The target is YheE, from the Bacillaceae.

Target sequence: MFSHFQYKSVGLKARKPKWEISFFYQGSYYRALYLHDGQFDWFEPAPPESEQEKLQSQIHELMLFHVYEK

Starting nanobody, numbered sequentially along the chain: QVQLVESGGGLVQAGGSLRLSCAASGAASSLVVMTWFRQAPGKEREFVAAVLVKFGTTTYLPSVKGRFTISRDNAKNTVYLQMSSLKPEDTAVYYCGGLLALRIGKKDDQDYWGQGTQVTVSS

Structure prediction before any mutation:
Amino acid sequence: MFSHFQYKSVGLKARKPKWEISFFYQGSYYRALYLHDGQFDWFEPAPPESEQEKLQSQIHELMLFHVYEK
Amino acid sequence: QVQLVESGGGLVQAGGSLRLSCAASGAASSLVVMTWFRQAPGKEREFVAAVLVKFGTTTYLPSVKGRFTISRDNAKNTVYLQMSSLKPEDTAVYYCGGLLALRIGKKDDQDYWGQGTQVTVSS
């Protein structure tokens, strides 16, 4: 499981929203841009490819939850 | 340029099941999130369930979690809401919404809305 998940909007003038996200996973710190359609643009270092699908699925859940949060 | 059409509503006894469909047409491949909302008479429209279309990720209103399942068939540009263990309080018009982008903030800010389908749960 990852911890200390954070997200913030970037590109205030952008037509399509995107977020910079960050978290810790297995002792390492990761950052990415989360695009308007749910695609990831990982900053270096990216998580191991074998872990990316699982991590991305969990992050999708968090981001989708925030769309409907009151 | 996207049209959403709900179907599958009807009358069902409490404890019963029903499956709603939301068919998207036009530029439907541009949809990022598809969502079910519901509105009971005299109440505000409320979020029920959403799916991140490309990835299959879902989220639910807590009161329906475990009873309702949202799913997708991307080949048909259709999203379903499988409802089980229905209660009279689930009675509402169910609306399909569509988003062209993930947006955090106003949950009612959908890019497209369907016309709604009535679900009535009798006790």
């Amino acid at each position: 499981m990852f911890s200390h998940f954070q997200y913030k909007s970037v590109g205030l003038k952008a037509r399509k929203p995107k977020w910079e996200i960050s978290f810790f996973y297995q002792g390492s710190y990761y950052r990415a841009l989360y695009l308007h359609d749910g695609q990831f643009d990982w900053f270096e270092p990216a998580p191991p490819e074998s872990e990316q699908e699982k991590l991305q699925s969990q992050i999708h859940e968090l981001m989708l939850f925030h769309v409907y949060e009151k | 340029q996207v049209q959403l059409v709900e179907s599958g509503g009807g009358l069902v006894q409490a404890g019963g099941s029903l499956r709603l469909s939301c068919a998207a047409s036009g530029a439907a491949s541009s949809l990022v999130v598809m969502t079910w909302f519901r509105q009971a008479p005299g109440k505000e429209r409320e979020f029920v369930a959403a799916v991140l279309v490309k990835f299959g990720t879902t989220t639910y209103l807590p009161s329906v979690k475990g009873r309702f399942t949202i799913s997708r068939d991307n080949a048909k540009n259709t999203v379903y809401l499988q409802m089980s263990s229905l209660k009279p309080e689930d009675t509402a018009v169910y609306y399909c919404g569509g988003l062209l982008a993930l947006r955090i903030g106003k949950k009612d800010d959908q890019d497209y809305w369907g016309q709604g389908t009535q679900v009535t749960v009798s006790s």

All structures and binding effects here were inferred by computation, and none was observed in an experiment.

The first variant was T35W/L52F. The binder's Thr35, in CDR1, hydrogen-bonded to and packed against target Tyr68, while Leu52, in CDR2, rested on target His60. The variant came out far behind the starting design in the prediction. It had no reliable pose, so we can only suspect that the larger rings crowded the target's helical surface.

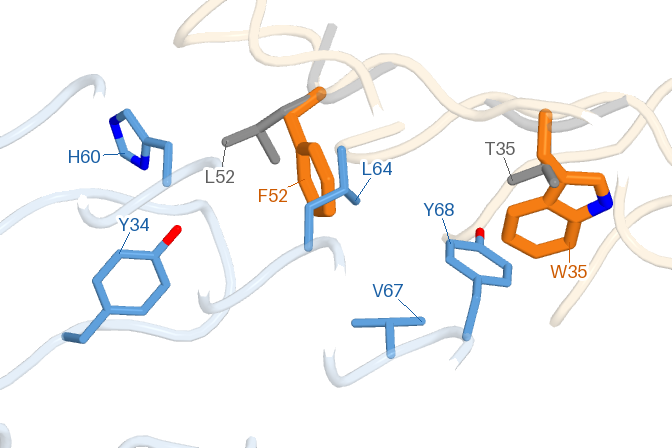
T35W/L52F laid onto the starting pose near target His60 and Tyr68, with old side chains gray, new ones orange and target residues blue. Only one of the repeated predictions is pictured each time, with dashes for its possible hydrogen bonds; the text counts only contacts that most of the models share.

Next came V33S/F55L. Val33, in CDR1, touched target Leu64 and Tyr68, and Phe55, in CDR2, lay against target Gly38, Gln39 and His60. This pair scored far below the start. Again the model could not place the binder with confidence. Both mutations removed nonpolar surface, which may have mattered.

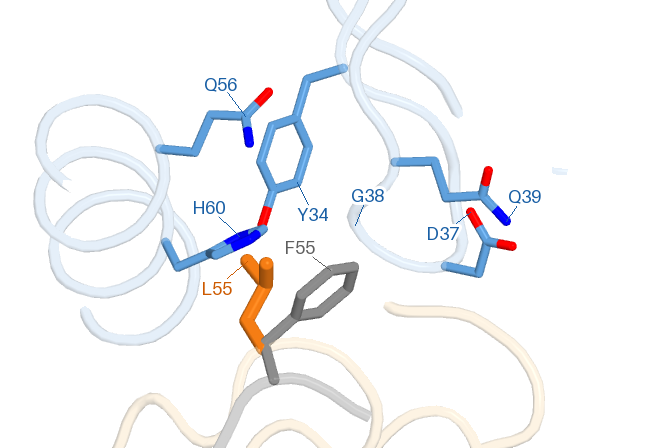
F55L laid onto the starting pose near target Gly38, Gln39 and His60.

In T57S/A101F, the CDR2 threonine had touched target His60 and Glu61, and the CDR3 alanine target Pro17 and His36. The variant came out ahead in the prediction and became the parent sequence. Binder Ser57 kept only His60, Phe101 kept both of the alanine's partners, and binder Thr59 reached target Phe65. The smaller serine may have let CDR2 settle against the helix, although either mutation could have been responsible.

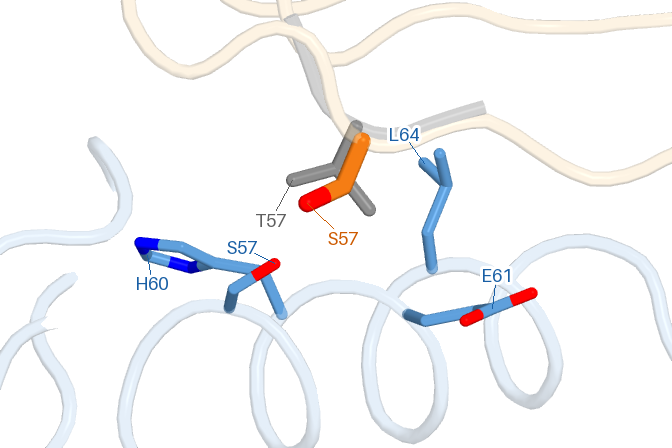
T57S with target His60, Glu61 and Leu64.

V33I/K107G changed the valine on target Leu64 and Tyr68, along with a CDR3 lysine that also lay on Tyr68. It scored above the parent sequence, and both mutations were carried forward. Ile33 touched Leu64 alone, while binder Gly107 and Gly105 gained backbone hydrogen bonds with target Val67. Binder Leu102 traded its packing on target Trp19 and His36 for Val67. Glycine's flexibility plausibly let CDR3 pair with the backbone at the helix end, though the isoleucine may have contributed too.

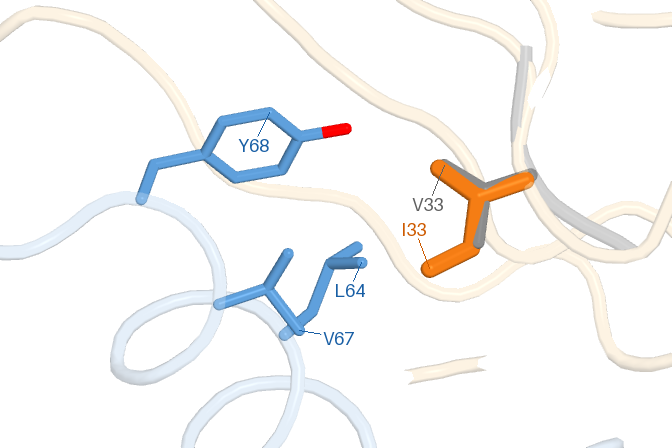
V33I with target Leu64, Val67 and Tyr68.

Then came A50V/L52E, both in CDR2, where Ala50 sat against target Leu64 and Tyr68, and Leu52 against His60. The prediction put this variant far behind. Val50 kept the same partners and Glu52 hydrogen-bonded to target Tyr34 and His60, but binder Ile33 and Thr59 lost target Leu64. The new bonds may not have repaid the cost of burying a charge, or the valine may have pushed its neighbors away.

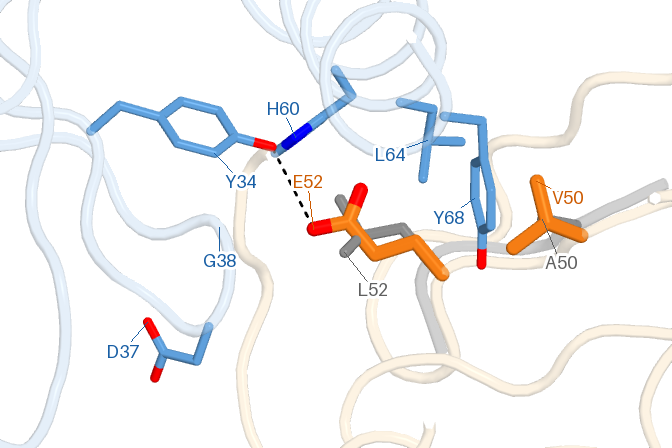
A50V/L52E with target Tyr34, His60, Leu64 and Tyr68.

A50V/F55L combined the same alanine mutation with replacement of the ring on target Gly38, Gln39 and His60. It scored far below the parent sequence. Val50 again held Leu64 and Tyr68, while Leu55 fell short of Gln39. Each mutation had now appeared in another poor variant, so a tight space at 50 and a need for a flat ring at 55 were both plausible.

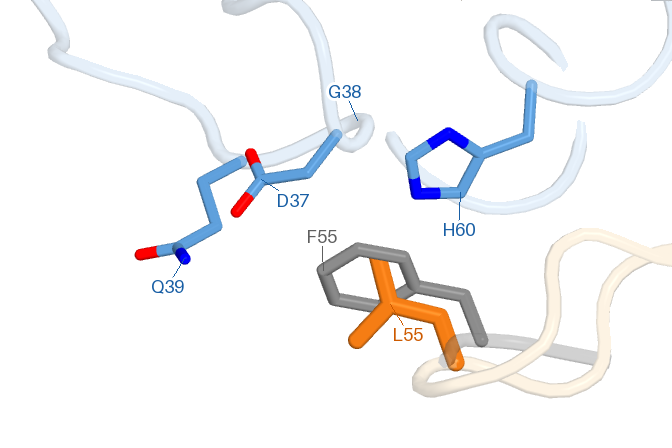
F55L with target Gly38, Gln39 and His60.

For I33L/I104G, consider the two isoleucines. Ile33 touched target Leu64, and Ile104, in CDR3, nestled among target Tyr7, Trp19, Met63 and His66. The variant came out far behind in the prediction. Leu33 switched to target Tyr68, and Gly104 merely grazed Val67. Emptying that largely hydrophobic pocket was probably the greater cost.

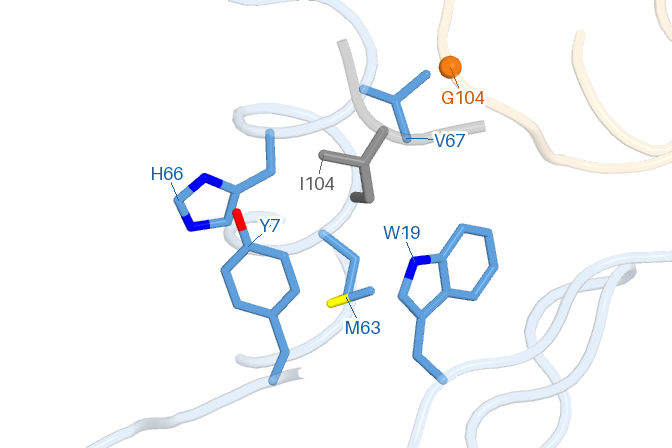
I104G with target Tyr7, Trp19, Met63, His66 and Val67.

F55N/D108E replaced the ring on target Gly38, Gln39 and His60, and a CDR3 aspartate that formed a salt bridge with target Lys70. The result scored below the parent sequence. Asn55 hydrogen-bonded to His60 but left the other partners, and Glu108 hardly reached Lys70. Keeping the charge had not kept the salt bridge, and either that loss or the missing ring could explain the drop.

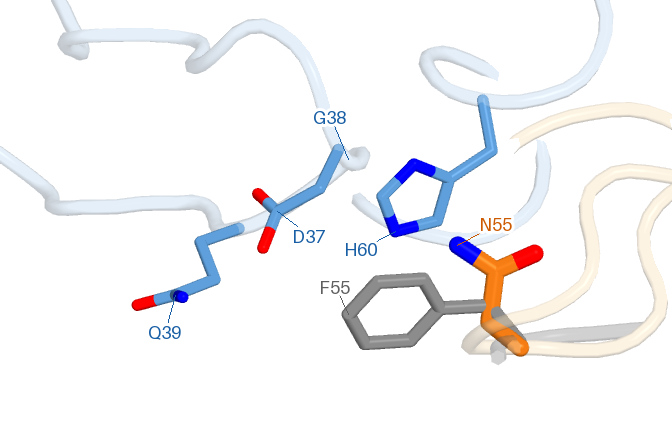
F55N with target Gly38, Gln39 and His60.

V32I/I33L altered neighbors in CDR1, with Val32 on target Asp37 and Ile33 on target Leu64. In the prediction, it came out behind. Ile32 kept Asp37 and Leu33 added Tyr68, but the binder's Ala50, Thr59 and Leu102 lost target Leu64, Phe65 and Val67, respectively. The same losses had accompanied I33L before, suggesting that leucine's shape disturbed the packing around it.

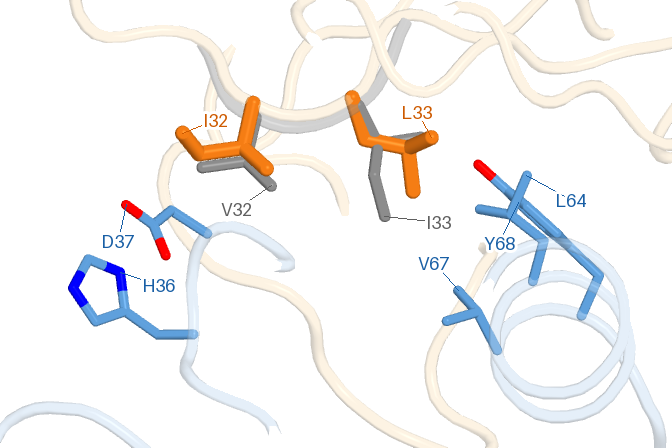
V32I/I33L with target Asp37, Leu64 and Tyr68.

In V32I/G107F, the valine on target Asp37 changed together with the glycine whose backbone bonded to target Val67. This variant scored below the parent sequence. Ile32 still touched Asp37. Phe107 lay on target Tyr68 and Lys70 but gave up the backbone bond, and binder Gly105 lost its bond to target His66. Side-chain packing seemed a poor exchange for backbone pairing, though V32I might have shared the blame.

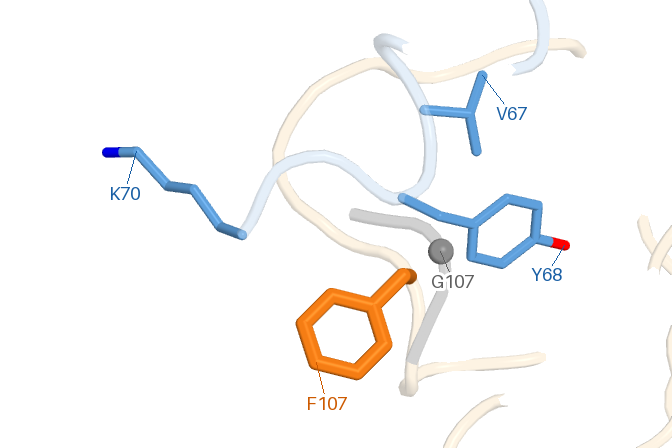
G107F with target Val67, Tyr68 and Lys70.

F55Y/F101A changed two phenylalanines, the first on target Gly38, Gln39 and His60, the second on target Lys16, Pro17 and His36. It came out ahead in the prediction and took over as the parent sequence. Tyr55 kept Gly38 and His60, and Ala101 kept Lys16 and His36. New hydrogen bonds joined the binder's Leu102 backbone to target Trp19, and binder Arg103 to the backbone of target Arg15. Returning to alanine may have let CDR3 settle, while tyrosine preserved a ring at 55, but their contributions could not be separated.

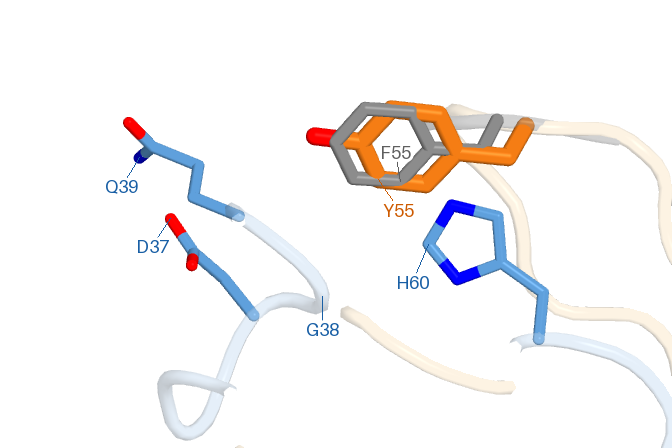
F55Y with target Gly38, Gln39 and His60.

Next was T58D/G107R. Thr58, in CDR2, only brushed target Glu61 and Leu64, whereas Gly107 bonded to the backbone of target Val67. The pair scored far below the parent sequence. Asp58 put a negative charge near Glu61, and Arg107 exchanged the backbone bond for packing on target Tyr68 and Lys70. The recently gained bonds to target Trp19 and Arg15 also vanished. Charge repulsion and a displaced CDR3 were both likely costs.

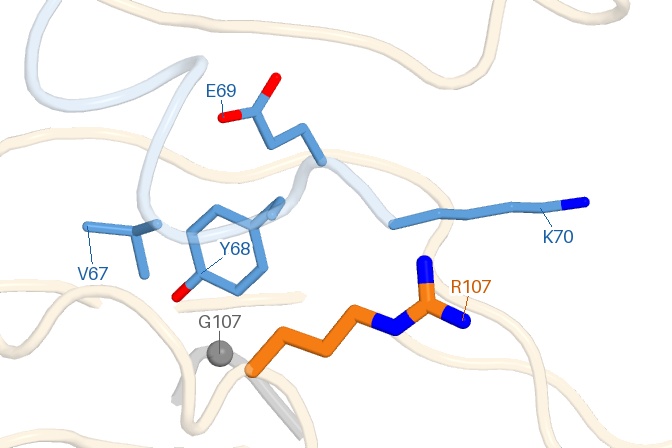
G107R with target Val67, Tyr68 and Lys70.

T35K/L102N changed the threonine bonded to target Tyr68 and a well-connected CDR3 leucine. Leu102 packed against target Tyr34, Met63 and Val67, and its backbone bonded to Trp19 and His36. The prediction left this variant far behind. The binder shifted, with Lys35 bonding to the backbone of Tyr68, Asn102 just skimming target Arg15, and binder Phe47 and Ala50 coming off Tyr68. A polar amide probably suited the leucine's hydrophobic site poorly, and the long lysine may have added to the displacement.

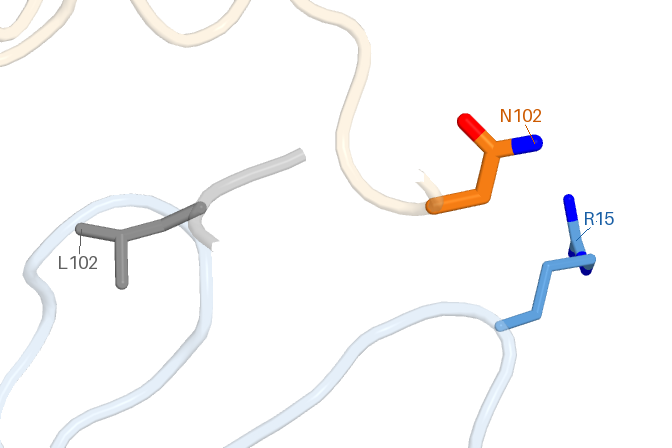
L102N near target Arg15, with the parent binder laid onto the new pose.

L102F/G105W replaced that same leucine on target Tyr34, Met63 and Val67, plus the CDR3 glycine bonded to the backbone of target His66 and Val67. It scored below the parent sequence. Phe102 added target Gly38 and Leu64, and Trp105 kept the backbone bonds while gaining a hydrogen bond to target Glu69. However, the bond to target Trp19 disappeared, and binder Arg103 left target Arg15 and Pro17. The added bulk may have pried that side of CDR3 away.

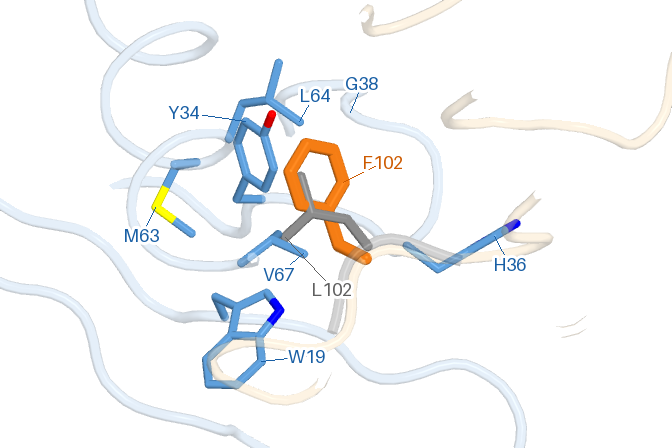
L102F with target Tyr34, Gly38, Met63, Leu64 and Val67.

In A50P/I104V, the alanine had rested on target Leu64 and Tyr68, and the isoleucine on target Tyr7, Trp19, Met63 and His66. This one came out far behind in the prediction. With no trustworthy pose, there were no contacts to explain why. Proline might have distorted the binder's strand, and valine might have underfilled the pocket.

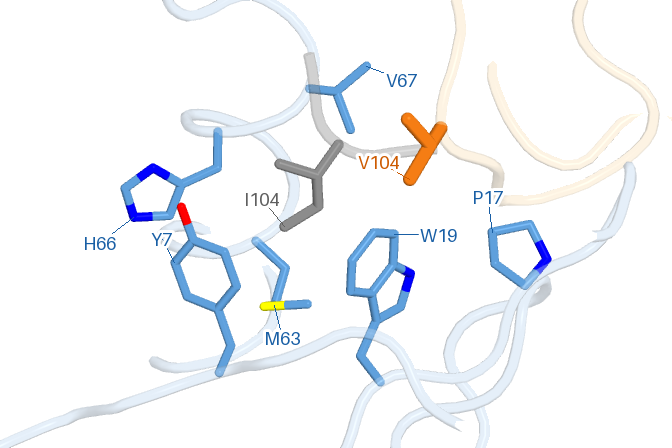
I104V laid onto the parent's pose near target Tyr7, Trp19, Met63 and His66.

R103Y/I104G altered adjacent CDR3 residues. Arg103 bonded to the backbone of target Arg15 and lay on Pro17, and Ile104 filled the pocket beside target Trp19. The variant scored below the parent sequence. Tyr103 kept Pro17 without the hydrogen bond, and Gly104 made only glancing contact with target Trp19 and His66. The vacated pocket was again a likely cause, perhaps compounded by the lost bond.

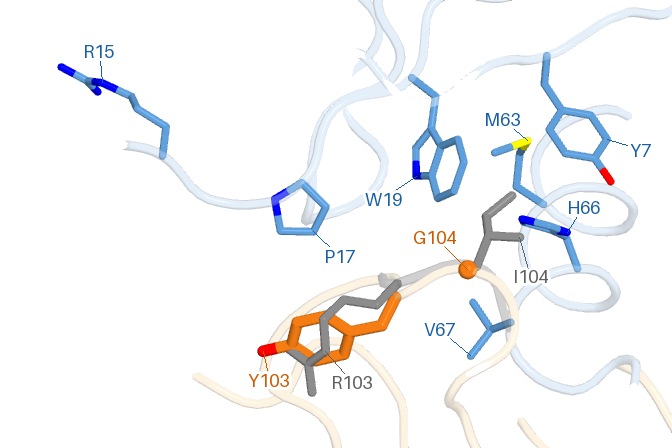
R103Y/I104G with target Arg15, Pro17, Trp19 and His66.

Then came A101Q/I104M, changing the alanine on target Lys16 and His36 and the isoleucine among target Tyr7, Trp19, Met63 and His66. It came out about level in the prediction, and the parent sequence was retained. Gln101 touched target Pro17 and His36, and Met104 kept all the isoleucine's partners while adding Val67. Methionine apparently filled the pocket well, perhaps offsetting the loss of the CDR3 hydrogen bonds to target Trp19 and Arg15.

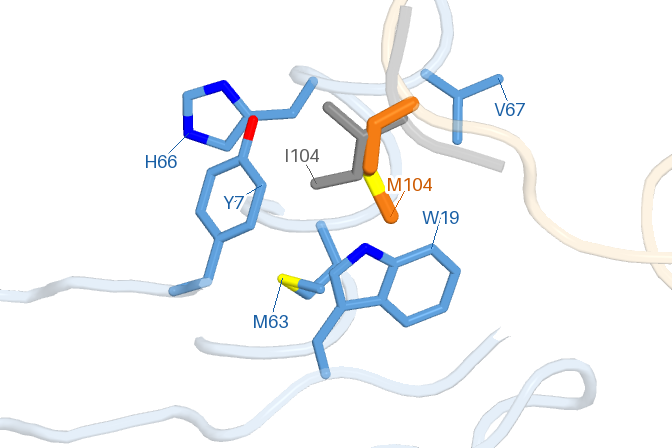
I104M with target Tyr7, Trp19, Met63, His66 and Val67.

S57T/L102G changed the binder's serine on target His60 and its leucine on target Tyr34, Met63 and Val67. The combination scored below the parent sequence. Thr57 touched target His60, Glu61 and Leu64, but Gly102 lost the leucine's packing and backbone bonds. Removing that hydrophobic anchor probably mattered most, although restoring threonine could also have hurt.

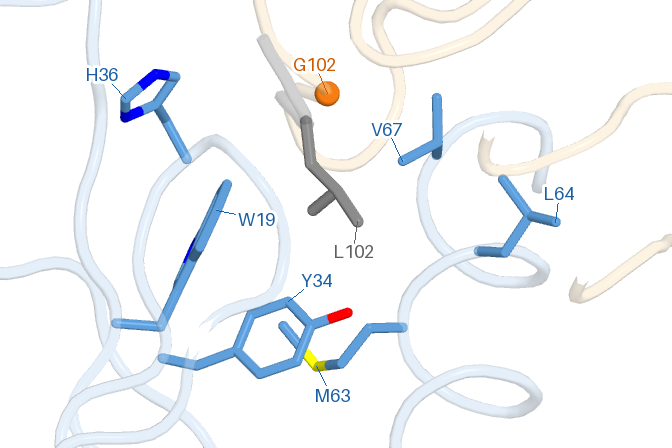
L102G with target Tyr34, His36, Met63 and Val67.

L52P/Y55E replaced two CDR2 residues that rested on target His60, the tyrosine also touching Gly38. In the prediction, it came out far behind. No dependable pose emerged. Proline may have bent the loop, and glutamate would have put a charge near target Asp37 in place of a ring.

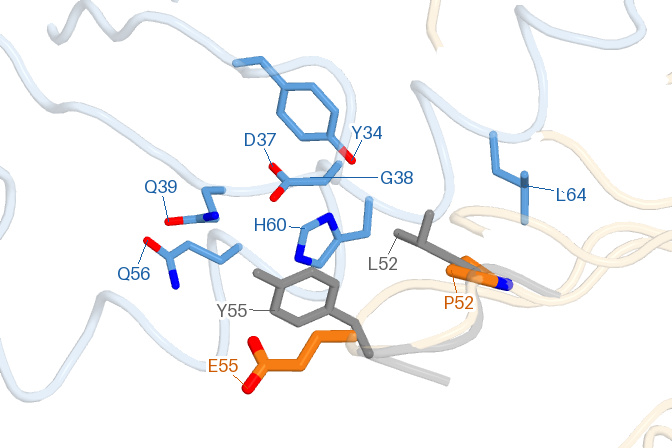
L52P/Y55E laid onto the parent's pose near target Asp37, Gly38 and His60.

The best design overall was therefore the parent sequence established by F55Y/F101A. It carried V33I/F55Y/T57S/K107G relative to the start, with position 101 back at alanine. It scored far above the starting nanobody, and its interface was predicted with confidence.

Final sequence: QVQLVESGGGLVQAGGSLRLSCAASGAASSLVIMTWFRQAPGKEREFVAAVLVKYGSTTYLPSVKGRFTISRDNAKNTVYLQMSSLKPEDTAVYYCGGLLALRIGKGDDQDYWGQGTQVTVSS

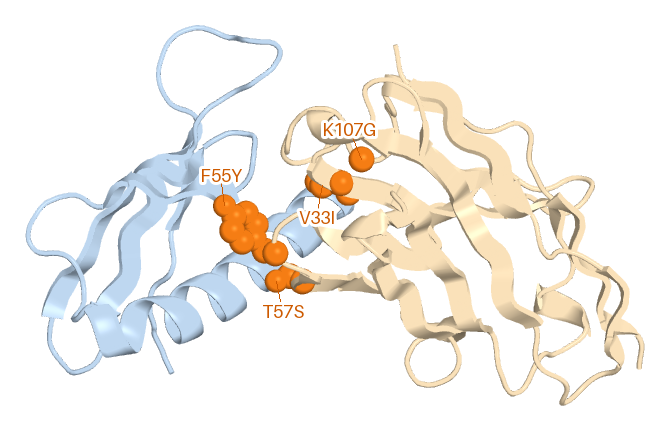
The final complex, with the target pale blue, the binder pale orange and side chains that differ from the start as orange spheres.

So what does YheE want from a binder? Since mutations came in pairs, each preference is an inference. In CDR3, the predictions favor hydrophobic anchors: leucine at 102 against target Tyr34, Met63 and Val67, and isoleucine, or perhaps methionine, at 104 among target Tyr7, Trp19, Met63 and His66. They favor Arg103 reaching the backbone of target Arg15, and glycines at 105 and 107, where the loop pairs with the backbone of target His66 and Val67.

Along the target's helical face, they favor compact side chains, with binder Ile33, Thr35, Ala50 and Thr59, supported by framework Phe47, covering target Leu64 and Tyr68. Around target His60, they favor Leu52, a small residue at 57 and an aromatic ring at 55.

The predictions argue against stripping the anchors at binder positions 102 and 104, enlarging 35, 50 or 107, placing leucine at 33, and putting proline or acidic residues into CDR2. Extra contacts from a new side chain were seldom enough when its neighbors lost their packing or hydrogen bonds.